The target was a phosphohydrolase from Bifidobacterium mongoliense.

Target sequence: MTTPTDLIRMLERAAQDHARALASGDAPLYTSQSQPNEQNTPVPGAPTPALMPAHRAATGPTTFASLDTQDLPVVREYSAGGLIFDAHDRVALIARHSRSGHIEWCLPKGHIEKGETPQQTAVREVHEETGILGEVIDSIATIDYWFTGTNQRVHKLVHHFALRMISGELSVEGDPDHEAEDAIWVGFNELDSVLSYPNERKIAWLYARKTNRQA

Starting minibinder sequence: SKAYRYVMKKFTEYVAESVAILFRIEALKFNPGPNAEEKIEELLEELAEAKRRFMAELLRHIKDEAIIEEFKEAVRRLDKIKENFLELLQ

This is the structural model for those sequences.
């Protein structure tokens, strides 16, 4: 029966044989290999890319539409969330489906409601999305960015905190929108290997440096 | 151990995907076309994403810490294989 160790041992041997073949000059030429299959395979006798639009002919970037968006109303969205730590230096992550249908693992967060501080929002959203009641112990960073929606430009601001668990068990049942599909504990030093979004990996890295932890 | 077999299947898929990406990088190094450098960077990102997908599957489906560590050790050894392979290509 194959184990992960058995599979890797076999691959290590194959890699050693490949390295030896390259060093001796015995590696086969790549003339019979199928061409690398990428999204950008413009191989026909069509004009050179310099004679075509700078990008693919599909609905390329909104180059000319960007002038139209300067007059769009601005909507500001303020959110808060962060790293909720248990007693074993693990952080709770939630699963969401992306628009493309893939599972994405991310930090719990949500919109700030009227009358809430960002810290209060982080506690509430972490509890709703993970089932864990926590307390804010530090502010890590605030991330902002802009994007253009259908009828408006959106300015998103997300406050990220570090929180310490007081009580609770992982559950996504408390999420009223049912956007979180699952929740897991991930060791803090493994967040880079699990978090789907670069900005959230950056948050983990910033906190690791602030607290002299490994991320 | 239904969860173990599922994760082992996912690990096998991850290994196969990683090997395919490495050989695509190698092919671009030996026979570059236009934008080869950009394509290699995209493939390196695909490699990192494949690892993230597997790690999430492991932690989602396995709670036994000894089994988690078994797979993590195999992942670390795969990382070393990737590093050595790419170093050979400079």
């Amino acid at each position: 029966m194959t184990t992960p160790t058995d599979l890797i041992r076999m691959l290590e041997r194959a890699a050693q044989d490949h390295a030896r073949a390259l060093a001796s000059g015995d590696a086969p030429l790549y003339t019979s290999q199928s061409q690398p299959n990428e999204q950008n395979t413009p191989v026909p006798g069509a004009p050179t890319p310099a004679l075509m639009p700078a990008h693919r002919a599909a609905t390329g970037p909104t180059t000319f539409a960007s002038l139209d968006t300067q007059d769009l109303p601005v909507v500001r969205e303020y959110s808060a969330g962060g790293l909720i730590f248990d007693a074993h230096d693990r952080v709770a992550l939630i699963a969401r489906h992306s628009r493309s249908g893939h599972i994405e693992w991310c930090l719990p967060k949500g919109h700030i409601e009227k009358g809430e501080t960002p810290q209060q929002t982080a506690v509430r959203e972490v509890h709703e999305e993970t089932g864990i009641l926590g307390e804010v112990i530090d502010s890590i960073a605030t991330i902002d960015y802009w994007f253009t929606g259908t009828n408006q430009r959106v300015h998103k601001l997300v406050h990220h905190f570090a929180l310490r668990m007081i009580s609770g068990e992982l559950s996504v049942e408390g999420d009223p929108d049912h956007e979180a599909e699952d929740a897991i504990w991930v060791g803090f030093n493994e967040l880079d290997s699990v978090l789907s979004y670069p900005n959230e990996r950056k948050i983990a890295w910033l906190y690791a440096r602030k607290t002299n932890r490994q991320a | 151990s239904k969860a173990y077999r599922y994760v082992m299947k996912k690990f096998t898929e991850y290994v196969a995907e990683s090997v395919a990406i490495l050989f695509r990088i190698e092919a671009l190094k030996f026979n570059p076309g236009p934008n080869a450098e950009e394509k290699i960077e995209e493939l390196l990102e695909e490699l990192a994403e494949a690892k993230r997908r597997f790690m999430a599957e492991l932690l989602r489906h396995i709670k036994d810490e000894a089994i988690i560590e078994e797979f993590k050790e195999a992942v670390r050894r795969l990382d070393k294989i990737k590093e050595n392979f790419l170093e050979l290509l400079q």

All structures and outcomes described here were computed, not measured.

Trial 1 changed binder Arg77 to Asn and was predicted to be harmless. In helix 3, the arginine had rested against target Ile8 and formed a salt bridge with Glu12, while lying near the like-charged Arg9. Asparagine only grazed Ile8. The starting design remained the baseline.

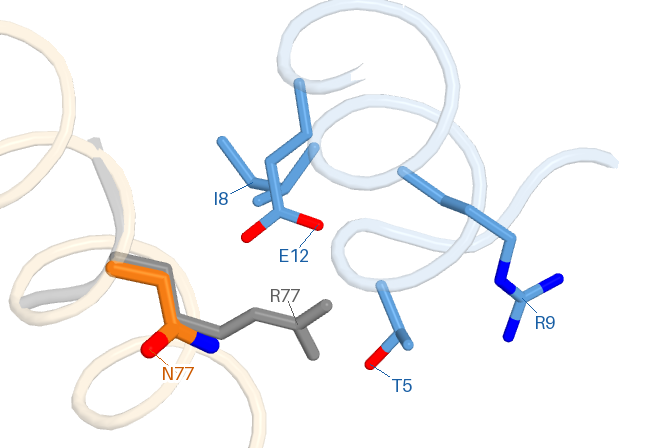
Binder Arg77 to Asn near target Ile8, Arg9 and Glu12, with the old side chain gray, the new one orange and target residues blue. Only one of the repeated predictions is pictured each time, with dashes for its possible hydrogen bonds; the description keeps to bonds found in a majority of the models.

Trial 2 combined Glu26 to Lys with Phe30 to Glu in binder helix 1, and predicted binding held steady. Lysine gave up the hydrogen bonds to target His18 and Tyr30, and glutamate lost the ring's packing against target Leu22 and Tyr30. The binder shifted and its Phe23 met target Tyr30, which may have compensated. Neither change was kept.

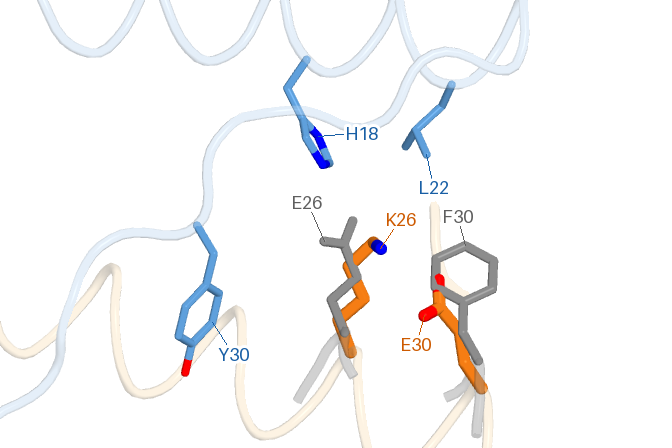
Binder Glu26 to Lys and Phe30 to Glu, with target His18, Leu22 and Tyr30.

In trial 3, binder Lys72 to Leu made little difference to the modelled interaction. This helix 3 position lost its salt bridge to target Glu190, and binder Arg60 slipped off target Trp105. Both contacts seemed dispensable here, and the baseline stood.

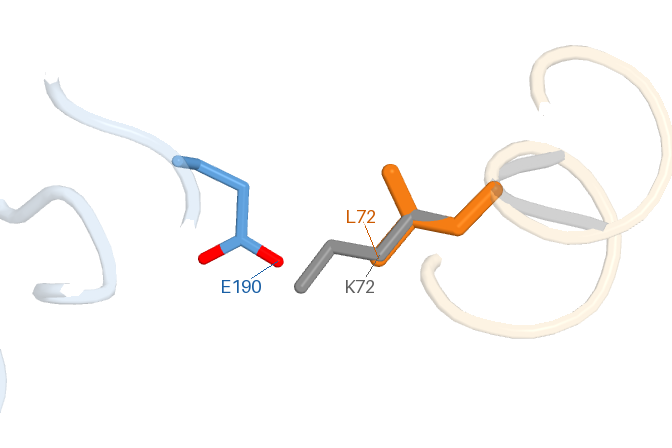
Binder Lys72 to Leu beside target Glu190.

Binder Arg24 to His, in trial 4, was predicted to be neutral. The helix 1 arginine had no stable partner on the target, whereas histidine touched and hydrogen-bonded to target Glu38. An added hydrogen bond can merely replace one to water, which may explain the lack of benefit. The change was set aside.

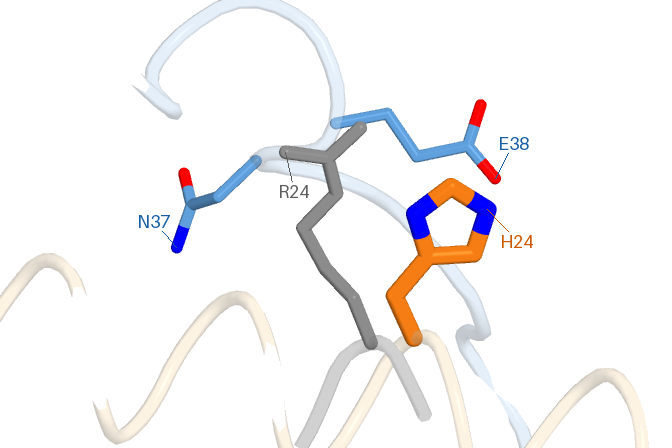
Binder Arg24 to His near target Asn37 and Glu38.

Trial 5, binder Met8 to Ile, left predicted binding about the same. From helix 1, methionine had reached target Thr2, Thr3, Pro4 and Leu7. The shorter, branched isoleucine retained Thr3 and Pro4, which apparently sufficed. The baseline kept Met8.

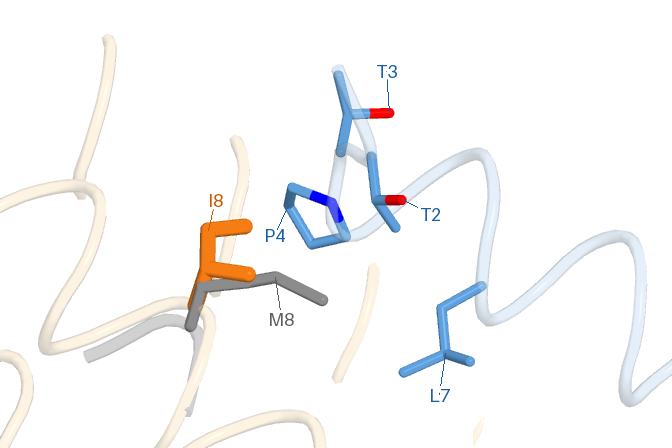
Binder Met8 to Ile with target Thr2, Thr3, Pro4 and Leu7.

Trial 6 changed binder Ala48 to Pro, and the modelled interaction got stronger. Neither residue made a lasting target contact from this site in helix 2, so direct contacts did not explain the gain. Proline can bend a helix and may have caused the accompanying shift in the binder's placement. Pro48 entered the baseline.

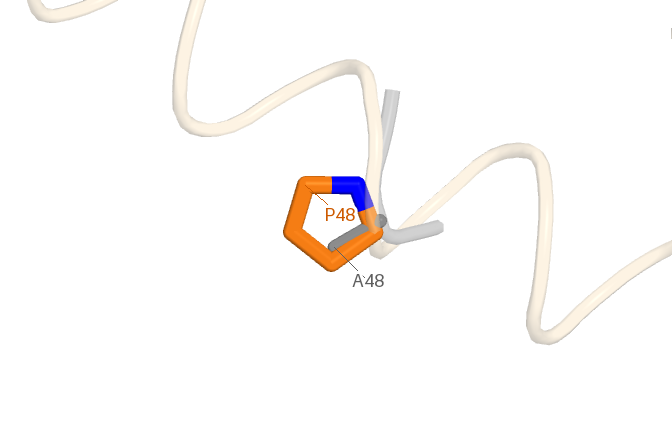
Binder Ala48 to Pro, with no target residue near enough to draw.

Trial 7 paired binder Phe11 to Met with Ala74 to Val and was predicted to impair binding. In helix 1, methionine kept target Pro4 and Leu7 but lost Ile8, which valine now reached from helix 3 in addition to Pro4. As the binder moved, its Thr12 left target Leu7 and its Leu78 left target Ile8. Neither change could be blamed alone, and both were dropped.

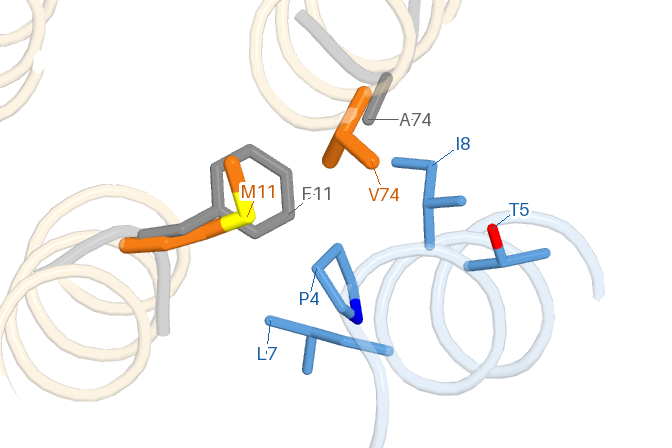
Binder Phe11 to Met and Ala74 to Val around target Pro4, Leu7 and Ile8.

With binder Ala16 to Pro and Arg60 to Asn in trial 8, the modelled interaction weakened. Arg60, in helix 2, had leaned on target Trp105 and formed a salt bridge with Asp182; asparagine reached only target Ile103. Binder position 16 had no consistent target contact either way, but proline could have distorted helix 1. Either change might have been responsible, and neither was retained.

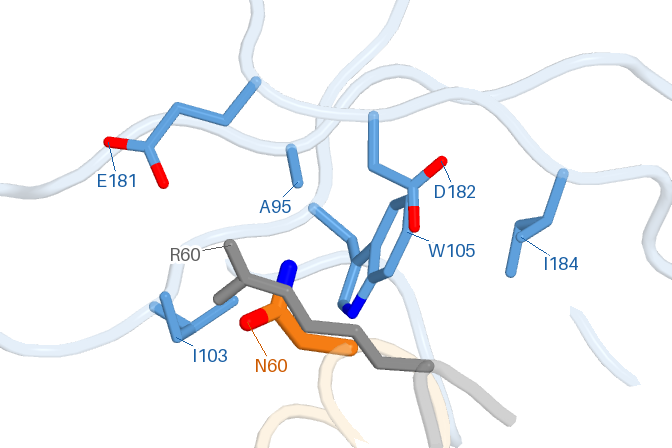
Binder Arg60 to Asn near target Ile103, Trp105 and Asp182.

Trial 9, binder Lys51 to Thr, was predicted to be harmful. The lysine had only brushed target Ser193, so losing that contact explained little. Threonine is less suited to a helix and may have disturbed helix 2, consistent with a shift in how the binder sat. Lys51 stayed.

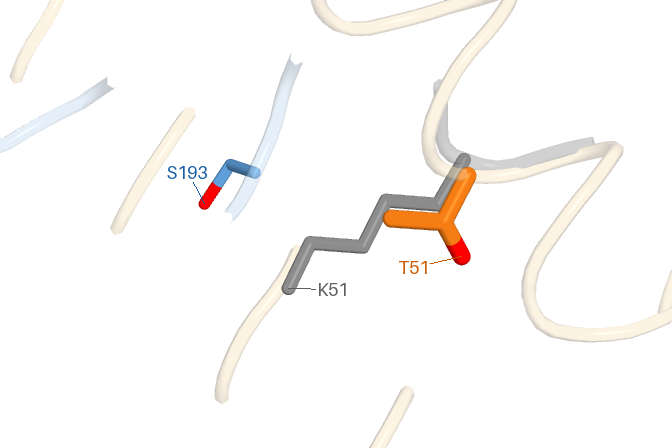
Binder Lys51 to Thr beside target Ser193.

Trial 10 changed Phe11 to Leu and Lys29 to Tyr in binder helix 1, a pair predicted to improve binding. Leucine held on to target Pro4 and Leu7 but released Ile8, which binder Ile81 now touched. Neither lysine nor tyrosine engaged the target steadily. The contacts did not reveal which change helped, and both joined Pro48 in the baseline.

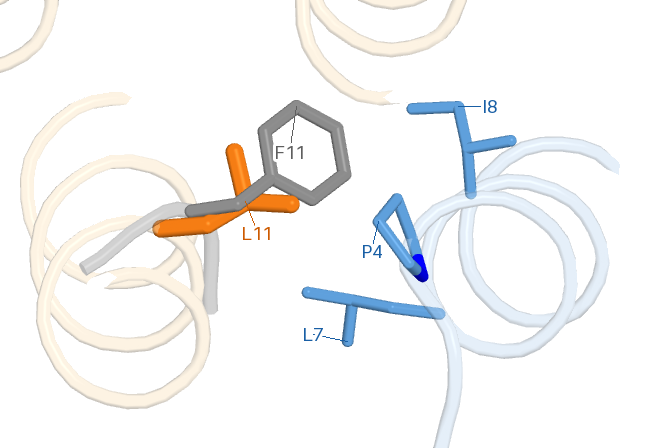
Binder Phe11 to Leu with target Pro4, Leu7 and Ile8.

In trial 11, binder Met8 to Tyr and Phe30 to Tyr made the modelled interaction much weaker. Tyr8 reached target Met1 and hydrogen-bonded to Thr2 but lost Leu7, while the binder's new Tyr30 stayed against target Leu22. Elsewhere, binder Val15 also left target Leu7, and binder Glu49 lost a salt bridge to target Arg201. New bonds at a probably flexible chain end may have been a poor exchange, although the changes were not tested separately. Both were discarded.

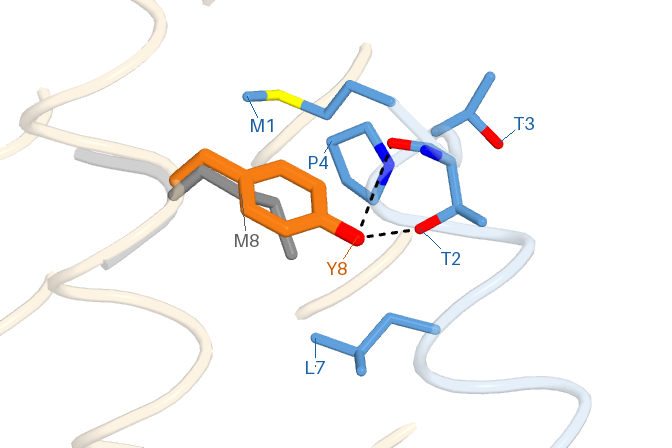
Binder Met8 to Tyr near target Met1, Thr2, Pro4 and Leu7.

Binder Arg60 to Phe, in trial 12, was predicted to improve binding greatly. Arginine had lain against Ile103, Trp105 and Asp182 on the target's strands. Phenylalanine gave up the salt bridge to Asp182 but kept all that packing and added target Ala95 and His97. A flat, nonpolar ring probably covered this largely hydrophobic patch better than a flexible, charged chain. Phe60 was carried forward.

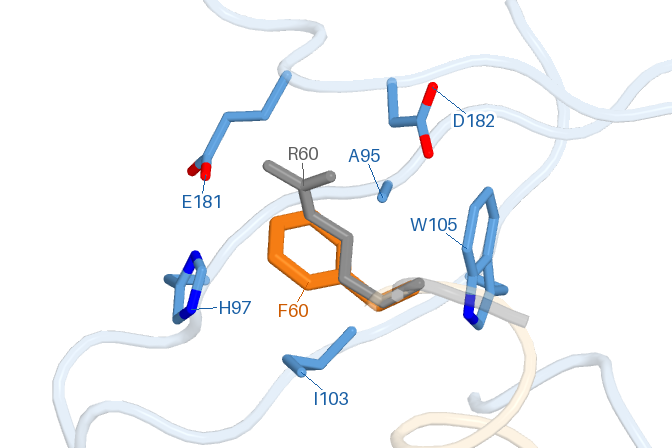
Binder Arg60 to Phe with target Ala95, His97, Ile103, Trp105 and Asp182.

Trial 13 changed binder Arg52 to Trp and was predicted to be very harmful. At this helix 2 site, tryptophan preserved the hydrogen bond to the backbone of target Asp192 and the packing against Ser193 and Arg201. It could not preserve the salt bridge to Asp192, and binder Lys51 and Ile81 also lost contacts. The missing charge or the added bulk apparently outweighed any relief from repulsion by target Arg201. Arg52 remained.

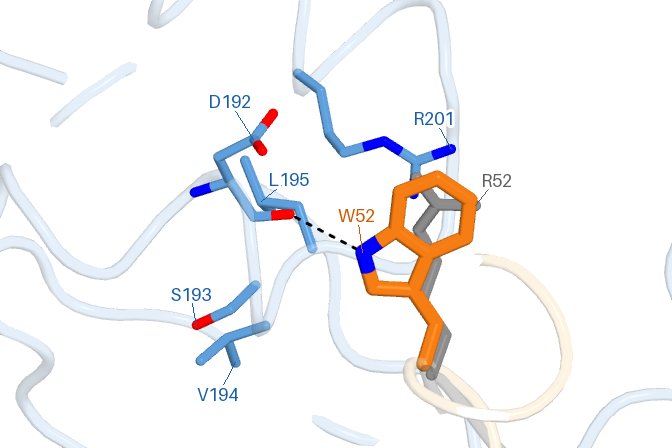
Binder Arg52 to Trp near target Asp192, Ser193 and Arg201.

Trial 14 returned binder Leu11 to Phe, with no appreciable effect on predicted binding. Both side chains contacted target Pro4 and Leu7, and binder Thr12 regained Leu7. This hinted that Tyr29 had mattered in trial 10, though the baseline had since acquired Phe60. The leucine was kept.

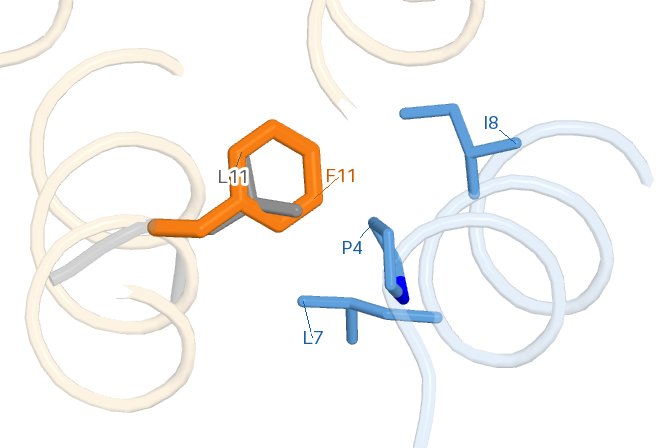
Binder Leu11 to Phe with target Pro4, Leu7 and Ile8.

When trial 15 changed binder Glu26 to Leu, the modelled interaction got weaker. Leucine could not hydrogen-bond to target His18 and Tyr30 and only skimmed target Leu29, while binder Met8, Phe30 and Ile81 lost some packing. Trial 2 had shed the same hydrogen bonds without penalty, so their value may have depended on the surrounding design and its ability to compensate. Glu26 stayed in the baseline.

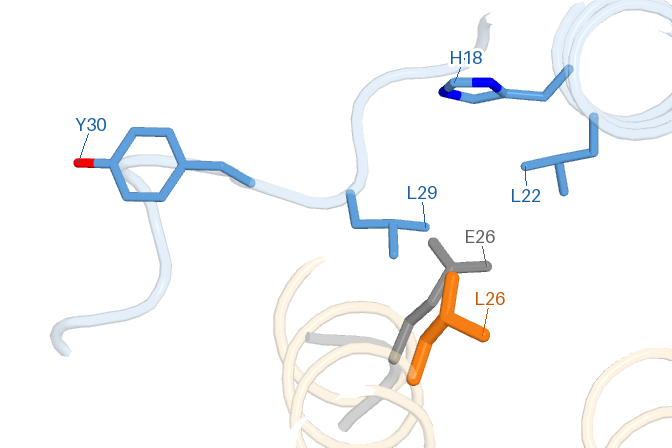
Binder Glu26 to Leu near target His18, Leu22, Leu29 and Tyr30.

Trial 16 repeated binder Arg77 to Asn, which was now predicted to impair binding. As in trial 1, the salt bridge to target Glu12 and most contact with Ile8 disappeared. This time binder Val19 also left target Leu11, and binder Ile81 left target Ile8. These wider losses may explain why a once neutral change carried a cost on a different baseline. It was not adopted.

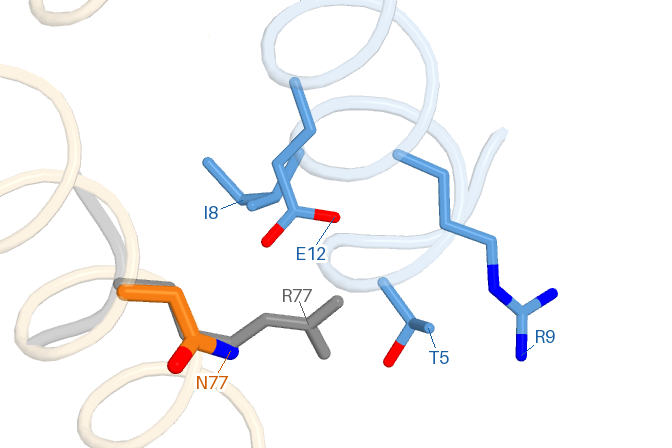
Binder Arg77 to Asn with target Thr5, Ile8, Arg9 and Glu12.

The best design carried Phe11 to Leu, Lys29 to Tyr, Ala48 to Pro and Arg60 to Phe. Its interface was modelled with confidence, and it was predicted to bind far better than the starting design.

Final sequence: SKAYRYVMKKLTEYVAESVAILFRIEALYFNPGPNAEEKIEELLEELPEAKRRFMAELLFHIKDEAIIEEFKEAVRRLDKIKENFLELLQ

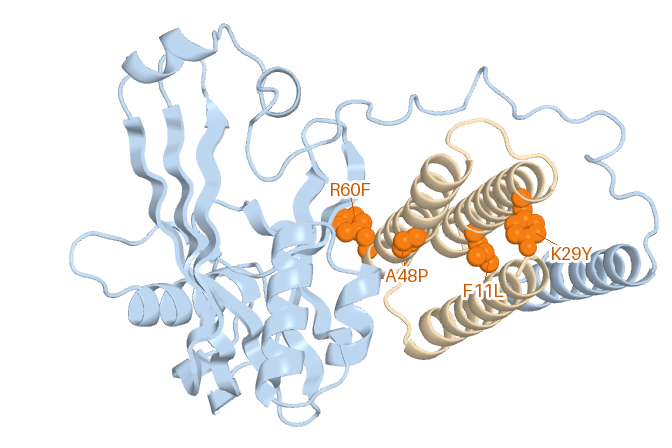
The final complex, with the target pale blue, the binder pale orange and side chains that differ from the start as orange spheres.

The predictions favored, most clearly, an aromatic ring at binder position 60 over target Ile103 and Trp105, and arginine at binder position 52 beside target Asp192. Nonpolar side chains at binder positions 8, 11, 15, 19, 78 and 81 covered the target helix bearing Pro4, Leu7, Ile8 and Leu11, with leucine or phenylalanine serving at binder position 11. In the later designs, the predictions also favored binder Glu26 facing target His18 and Tyr30, and binder Arg77 facing target Glu12. Binder Pro48 helped without a direct contact, while Tyr29 was never tested alone. The binder changes to avoid were tryptophan at 52, threonine at 51, leucine at 26 and, on the later baseline, asparagine at 77, along with the pairs Tyr8 with Tyr30, Met11 with Val74, and Pro16 with Asn60.